# Substitutions in a minibinder against shikimate kinase

The target is shikimate kinase from Erysipelotrichaceae.

Target sequence: MKRKGIMICGLNGAGKSTLGKEIACRWNAEWIDNEQLYFSNEGEYGTFCSSQTAWHRLYARLDDRAQANTPFIYCCVNNEDDDLLSYLDGIVYLSIGKEDSQARIRERSKRQFGTRLAEDKALQEREEAFFESVRRKDTGKIERWVENLERQGVPVLRLDAMASIEANANQIERWIAMIKKNRVETQDIVC

Starting binder: MKFVYLFRDDGGEITYYRVPASLVKPDILSVFPDAIADPDDFDPNNAVSIGQLMDLIQFDDEV

All structures and binding outcomes here are computational predictions, and none has been measured.

## 1. L56F

Predicted affinity fell sharply with L56F. In the starting design, which served as the first reference, Leu56 of the binder's second helix lay against the target's Phe130 and Ser133, and its backbone hydrogen-bonded to Lys137. The phenylalanine variant could not be placed reliably. A rigid ring may be too bulky for a space that suited a branched aliphatic side chain.

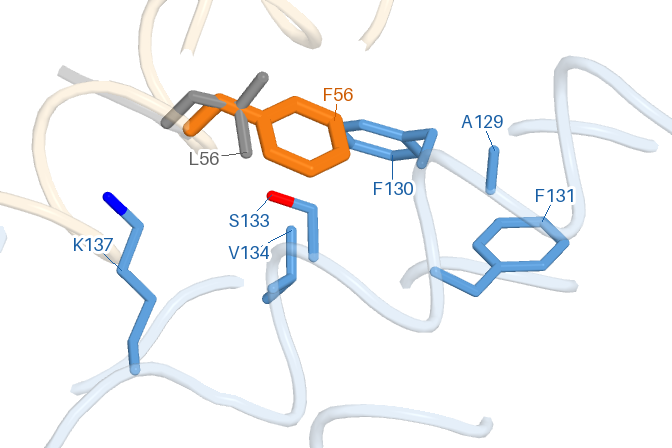
L56F laid onto the earlier pose near the target's Phe130, Ser133 and Lys137, with the old side chain in gray, the new one in orange and target residues in blue. Only one of the repeated predictions is pictured each time, with dashes for its possible hydrogen bonds; only those that persist from model to model count as bonds in the text.

## 2. Y17W

Y17W lowered computed binding. Tyr17, on the binder's second strand, had rested against the target's Phe39 and Gly46 and hydrogen-bonded to Asn41. Tryptophan contacted the target's Glu44 instead. Binder residues 5 and 16 also lost the target's Tyr45, and the backbone hydrogen bond from residue 16 to Gly46 disappeared. The larger ring probably disturbed the strand pairing, which new packing by binder residues 19 and 23 did not offset.

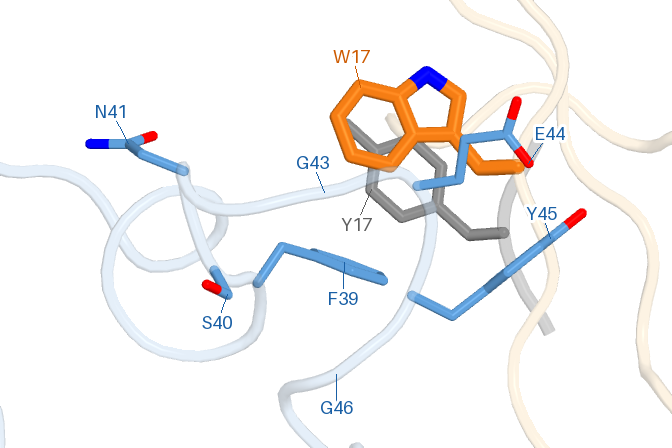
Y17W beside the target's Phe39, Asn41, Glu44 and Gly46.

## 3. R8Y and Y17V

With R8Y and Y17V together, predicted affinity was much lower. Arg8, on the binder's first strand, had only grazed the target's Phe39, whereas Tyr17 had packed against it. The candidate gave no trustworthy pose, so the damage could not be assigned to either substitution.

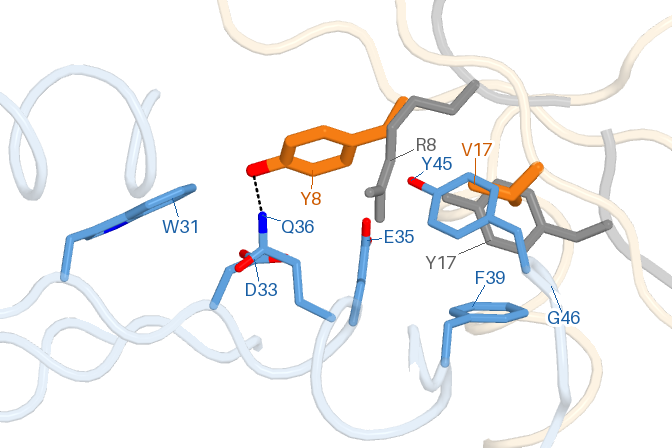
Y17V and R8Y with the target's Glu35, Phe39, Tyr45 and Gly46.

## 4. Y17N and F59N

Combining Y17N and F59N left computed binding about level. Asn17 still touched the target's Phe39 but gave up Gly46 and Asn41. In the second helix, Phe59 had reached the target's Leu11, Val77, Lys137 and Thr139, of which Asn59 kept only Lys137. The backbone hydrogen bonds to the target's Gly46 were lost, while binder Met54 and Gln58 gained contact with its Asn34. Gains and losses may have cancelled, and neither aromatic ring appeared indispensable. The reference was unchanged.

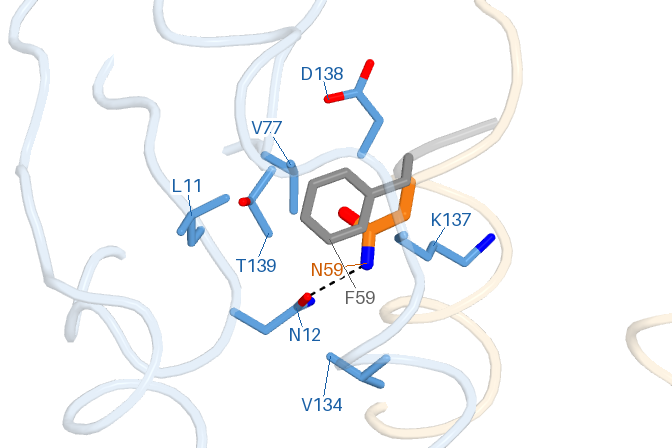
F59N near the target's Leu11, Val77, Lys137 and Thr139.

## 5. F32Y

Computed binding went down with F32Y. Phe32, in the loop after the binder's first helix, had packed against the target's Arg126 and Phe130. The position of the tyrosine variant was uncertain. One possible explanation is that the added hydroxyl had no room or no polar partner there.

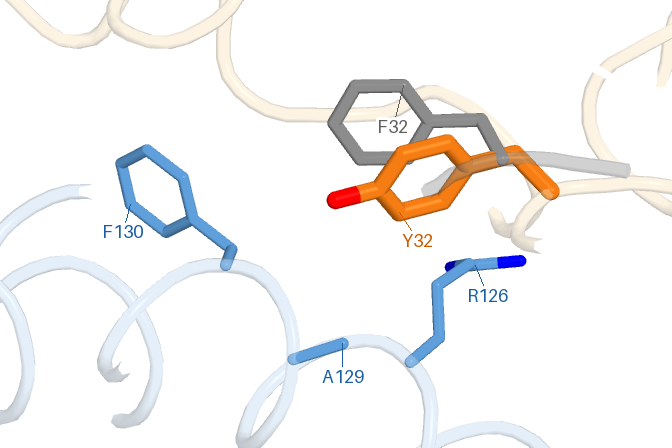
F32Y next to the target's Arg126, Ala129 and Phe130.

## 6. D60H and E62Y

The pair D60H and E62Y had lower predicted affinity. In the binder's tail, Asp60 had formed a salt bridge with the target's Lys137, and Glu62 had just brushed its Ser51. No dependable pose emerged. Removing negative charge near a target lysine is a plausible cost, though neither substitution was tested alone.

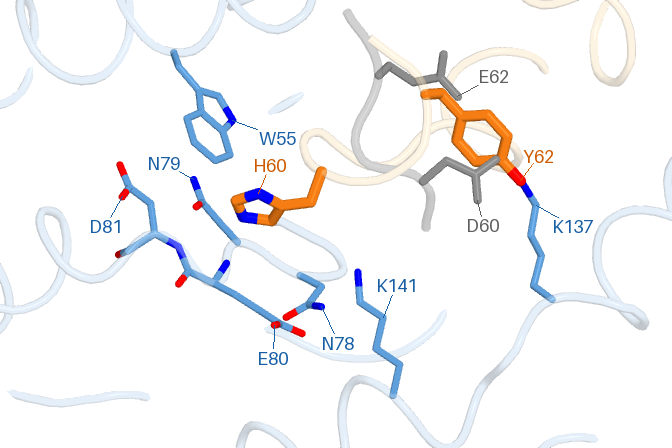
D60H and E62Y laid onto the earlier pose, near the target's Trp55, Lys137 and Lys141.

## 7. S49G and I57V

Predicted affinity dropped steeply for S49G with I57V. Ser49, just before the binder's second helix, had made marginal contact with the target's Gln112, and Ile57 within that helix had leaned on the target's Phe48. The complex could not be modelled with confidence. Glycine may have loosened the start of the helix, valine may have been too short for the ring, or both.

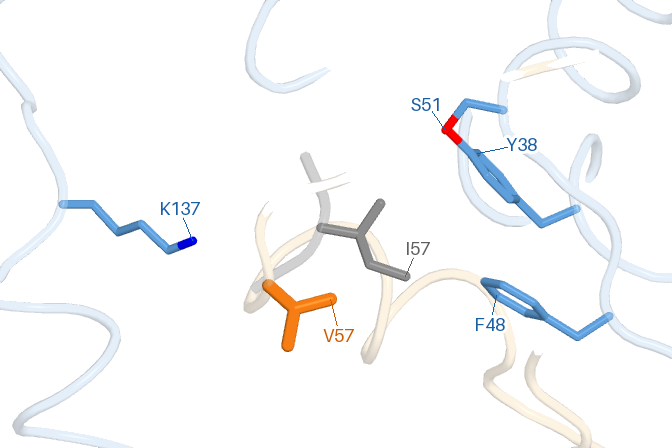
I57V laid onto the earlier pose, beside the target's Tyr38 and Phe48.

## 8. Q58D and E62F

Q58D plus E62F reduced computed binding. Gln58 in the second helix had packed against the target's Val77, which the shorter aspartate hardly reached. Phe62 found the target's Phe48, but the binder shifted. Despite some new contacts, binder residues 31, 32 and 46 lost interactions with the target's Phe130 and Arg126, suggesting that the new pose sacrificed more than it gained.

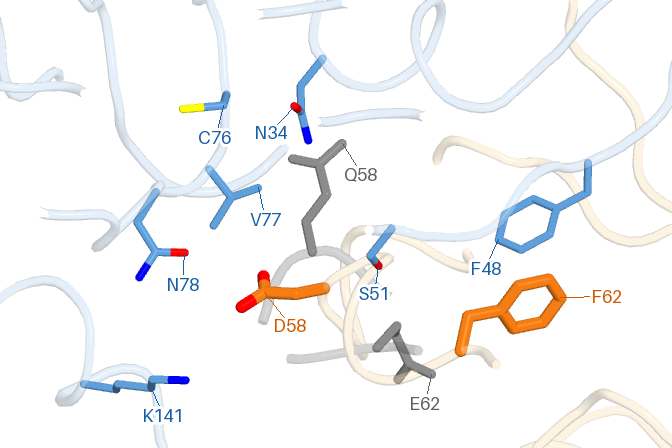
Q58D and E62F with the target's Phe48, Ser51, Val77 and Asn78.

## 9. G51S and Q58E

Predicted affinity rose with G51S and Q58E, and this candidate became the reference. Both positions lie in the second helix. Gly51 had scarcely touched the target, whereas serine hydrogen-bonded to its Gln112. Glu58 kept the packing against the target's Val77 and added packing and a hydrogen bond with Asn34.

The backbone hydrogen bonds to the target's Gly46 were lost, so the new polar contacts seemed to outweigh them. Either substitution could have driven the gain. Glutamate retains the reach of glutamine, which may be why it held Val77 where aspartate had not.

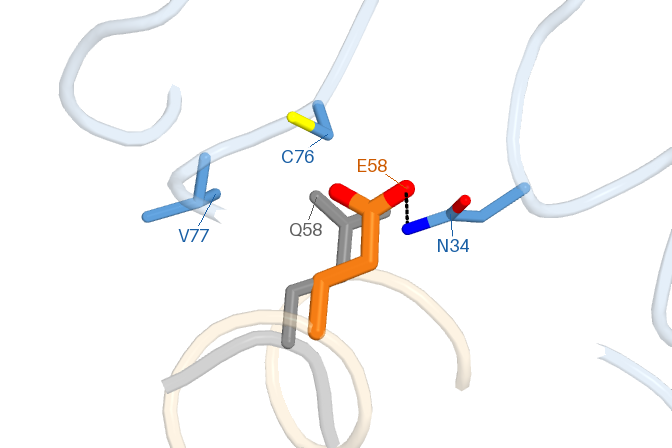
Q58E beside the target's Asn34, Cys76 and Val77.

## 10. Y16F and E62K

Y16F with E62K made little difference to predicted affinity and was not kept. Tyr16 on the second strand had packed against the target's Tyr45, while phenylalanine held no consistent contact. In this reference, Glu62 had a salt bridge to the target's Lys141, and its lysine replacement only skimmed Ser51 and Trp55. Both lost contacts were apparently dispensable in this setting.

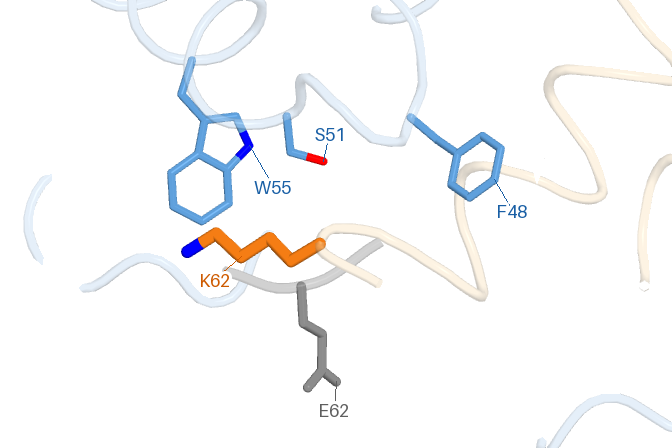
E62K near the target's Phe48, Ser51 and Trp55, with the old binder laid onto the new pose.

## 11. L23K

Computed binding held roughly steady after L23K. Leu23, in a binder loop, had been at the fringe of the target's Phe48, and lysine made no lasting contact. There was probably little interaction to lose, and the leucine stayed.

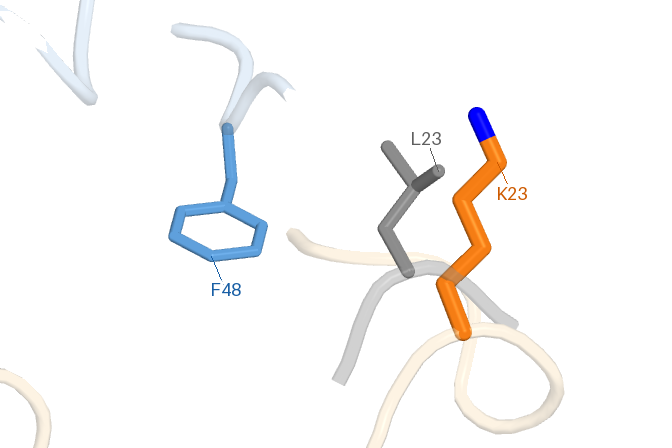
L23K and the target's Phe48.

## 12. S49P

S49P gave higher predicted affinity and was carried forward. Binder Ser49 had by now been hydrogen-bonding to the target's Gln112, and proline traded that bond for packing against both Gln112 and Phe113. Binder Asp55 gained backbone hydrogen bonds to the target's Asn12 and Lys137, although Glu58 moved from Asn34 and Val77 toward Lys137, and binder Phe32 left Arg126.

Proline offers a compact nonpolar surface and restricts the backbone just ahead of the helix. Both could have helped, and the earlier loss with glycine is consistent with this, although that candidate carried a second substitution.

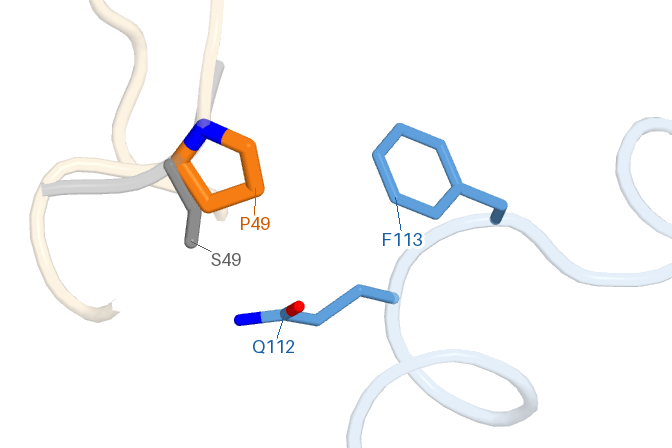
S49P against the target's Gln112 and Phe113.

## 13. I50L and L53V

I50L and L53V together sent computed binding far down. In the second helix, Leu50 packed against the target's Glu35 and Phe39 just as isoleucine had, but Val53 lost the contact that leucine had made with the target's Phe48. The pose shifted, and binder Ser51 lost its hydrogen bond to the target's Gln112. The contacts made the shortened residue 53 the likelier cause, without ruling out I50L.

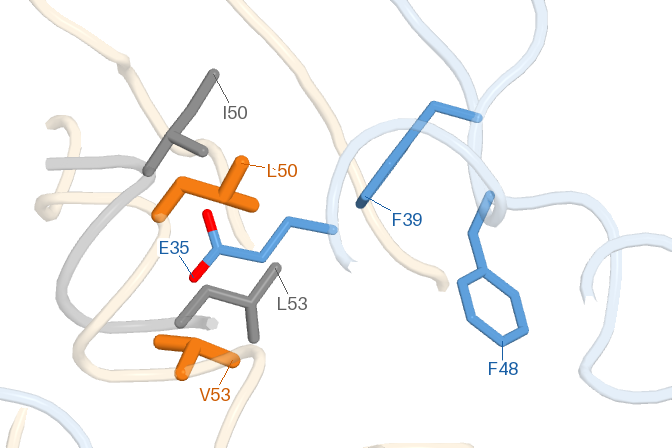
I50L and L53V with the target's Glu35, Phe39 and Phe48.

## 14. V4L

Computed binding went up with V4L, which joined the reference. Neither valine nor leucine at this first-strand position made steady contact with the target. However, binder Tyr5 and Tyr16 regained the target's Tyr45, and Tyr16 recovered its backbone hydrogen bond to Gly46, while binder Glu58 let go of Lys137. The effect was presumably indirect, perhaps through packing within the binder that repositioned its sheet.

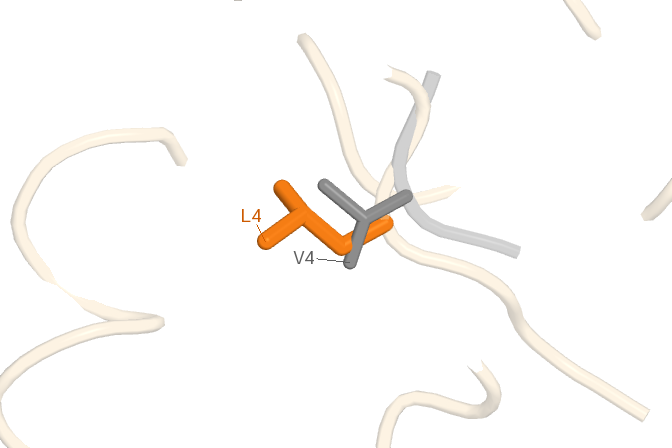
V4L, with no target residue close enough to be drawn.

## 15. R8V

Predicted affinity was essentially unchanged by R8V, so the reference kept arginine. Binder Arg8 had made only glancing contact with the target's Glu35 and Phe39, and valine still grazed Glu35. A positive charge here evidently mattered little, even near an acidic target residue.

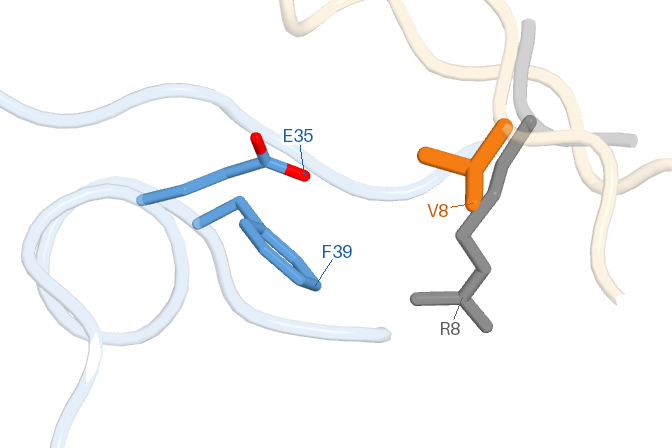
R8V near the target's Glu35 and Phe39.

## 16. V31L and F59N

V31L with F59N raised predicted affinity, and both were retained. In the first helix, Val31 had packed against the target's Ala129 and Phe130, whereas leucine contacted Ala129 and Ser133. Binder Phe59 was by this stage almost out of contact, and asparagine only brushed the target's Val77 and Lys137. Binder Leu56 regained its backbone hydrogen bond to Lys137 but left Ser133, and binder Phe32 lost the target's Phe130.

Leucine may have fitted the target helix better, and asparagine replaced a hydrophobic ring that was doing little at the interface. Their contributions could not be separated.

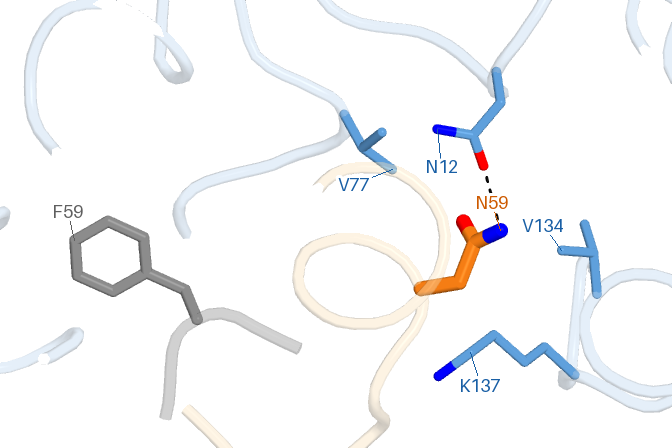
F59N near the target's Val77 and Lys137, with the old binder laid onto the new pose.

## 17. Y17F

Y17F left computed binding about where it was and was not adopted. Phenylalanine packed against the target's Phe39 and Gly46 just as tyrosine did. In this reference, binder Tyr17 no longer hydrogen-bonded to the target's Asn41, so its hydroxyl probably contributed little.

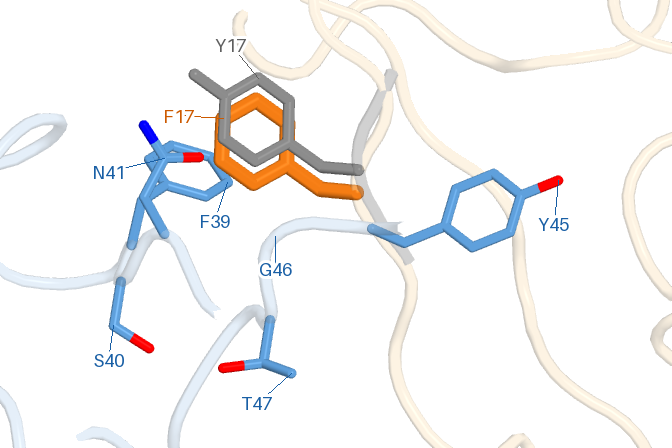
Y17F beside the target's Phe39, Asn41 and Gly46.

## 18. D34G

Predicted affinity stayed much the same with D34G, and the reference stood. Asp34, in a binder loop, had formed a salt bridge with the target's Arg126, whereas glycine made no regular contact. Surface salt bridges compete with water and often add little, which may explain the tolerance.

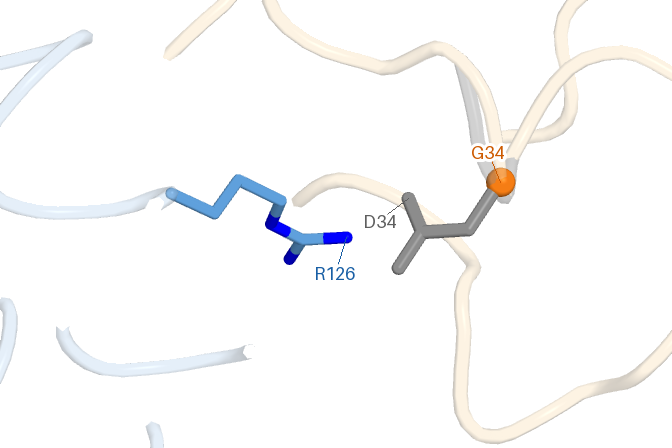
D34G and the target's Arg126.

## What this target wants from a binder

The best design was candidate 16, carrying V4L, V31L, S49P, G51S, Q58E and F59N. Its predicted affinity was far higher than that of the starting binder, and its interface was modelled with confidence.

Final binder: MKFLYLFRDDGGEITYYRVPASLVKPDILSLFPDAIADPDDFDPNNAVPISQLMDLIENDDEV

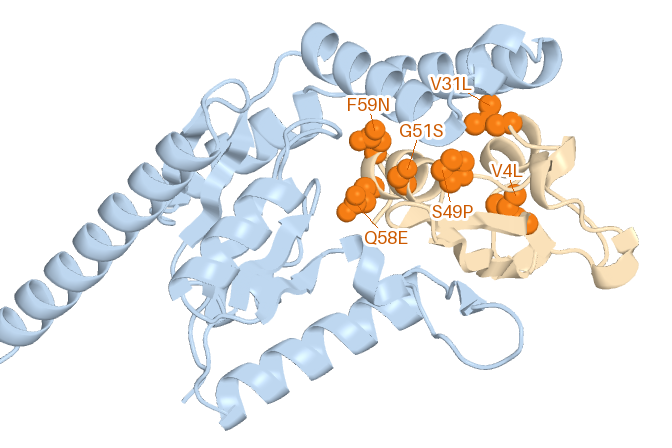
The final complex, with the target in pale blue, the binder in pale orange and side chains that differ from the start as orange spheres.

The predictions favored a second helix with well-fitted nonpolar side chains. Binder Ile50 lay against the target's Glu35 and Phe39, binder Leu53, Met54 and Ile57 against its Phe48, and binder Leu56 against its Phe130. Proline was preferred at binder position 49, facing the target's Gln112 and Phe113.

Polar side chains complemented that packing. Binder Ser51 hydrogen-bonded to the target's Gln112, Gln52 to its Glu127 and Glu58 to its Asn34, while binder Asp55 paired with Arg108. Positions 52 and 55 were never varied, so their importance rested on contacts alone.

On one flank, binder residues 16 and 18 paired through their backbones with the target's Gly46, with tyrosine or phenylalanine equally suitable at 17 and leucine helping indirectly at 4. On the other, binder Leu31 and Phe32 met the target helix bearing Arg126, Ala129 and Ser133.

The predictions argued against phenylalanine at binder position 56, tryptophan at 17 and tyrosine at 32. Shortening residues 53, 57 or 58 also looked risky, though each was tried only in a pair. Peripheral changes such as R8V, L23K and D34G were tolerated but brought no computed gain.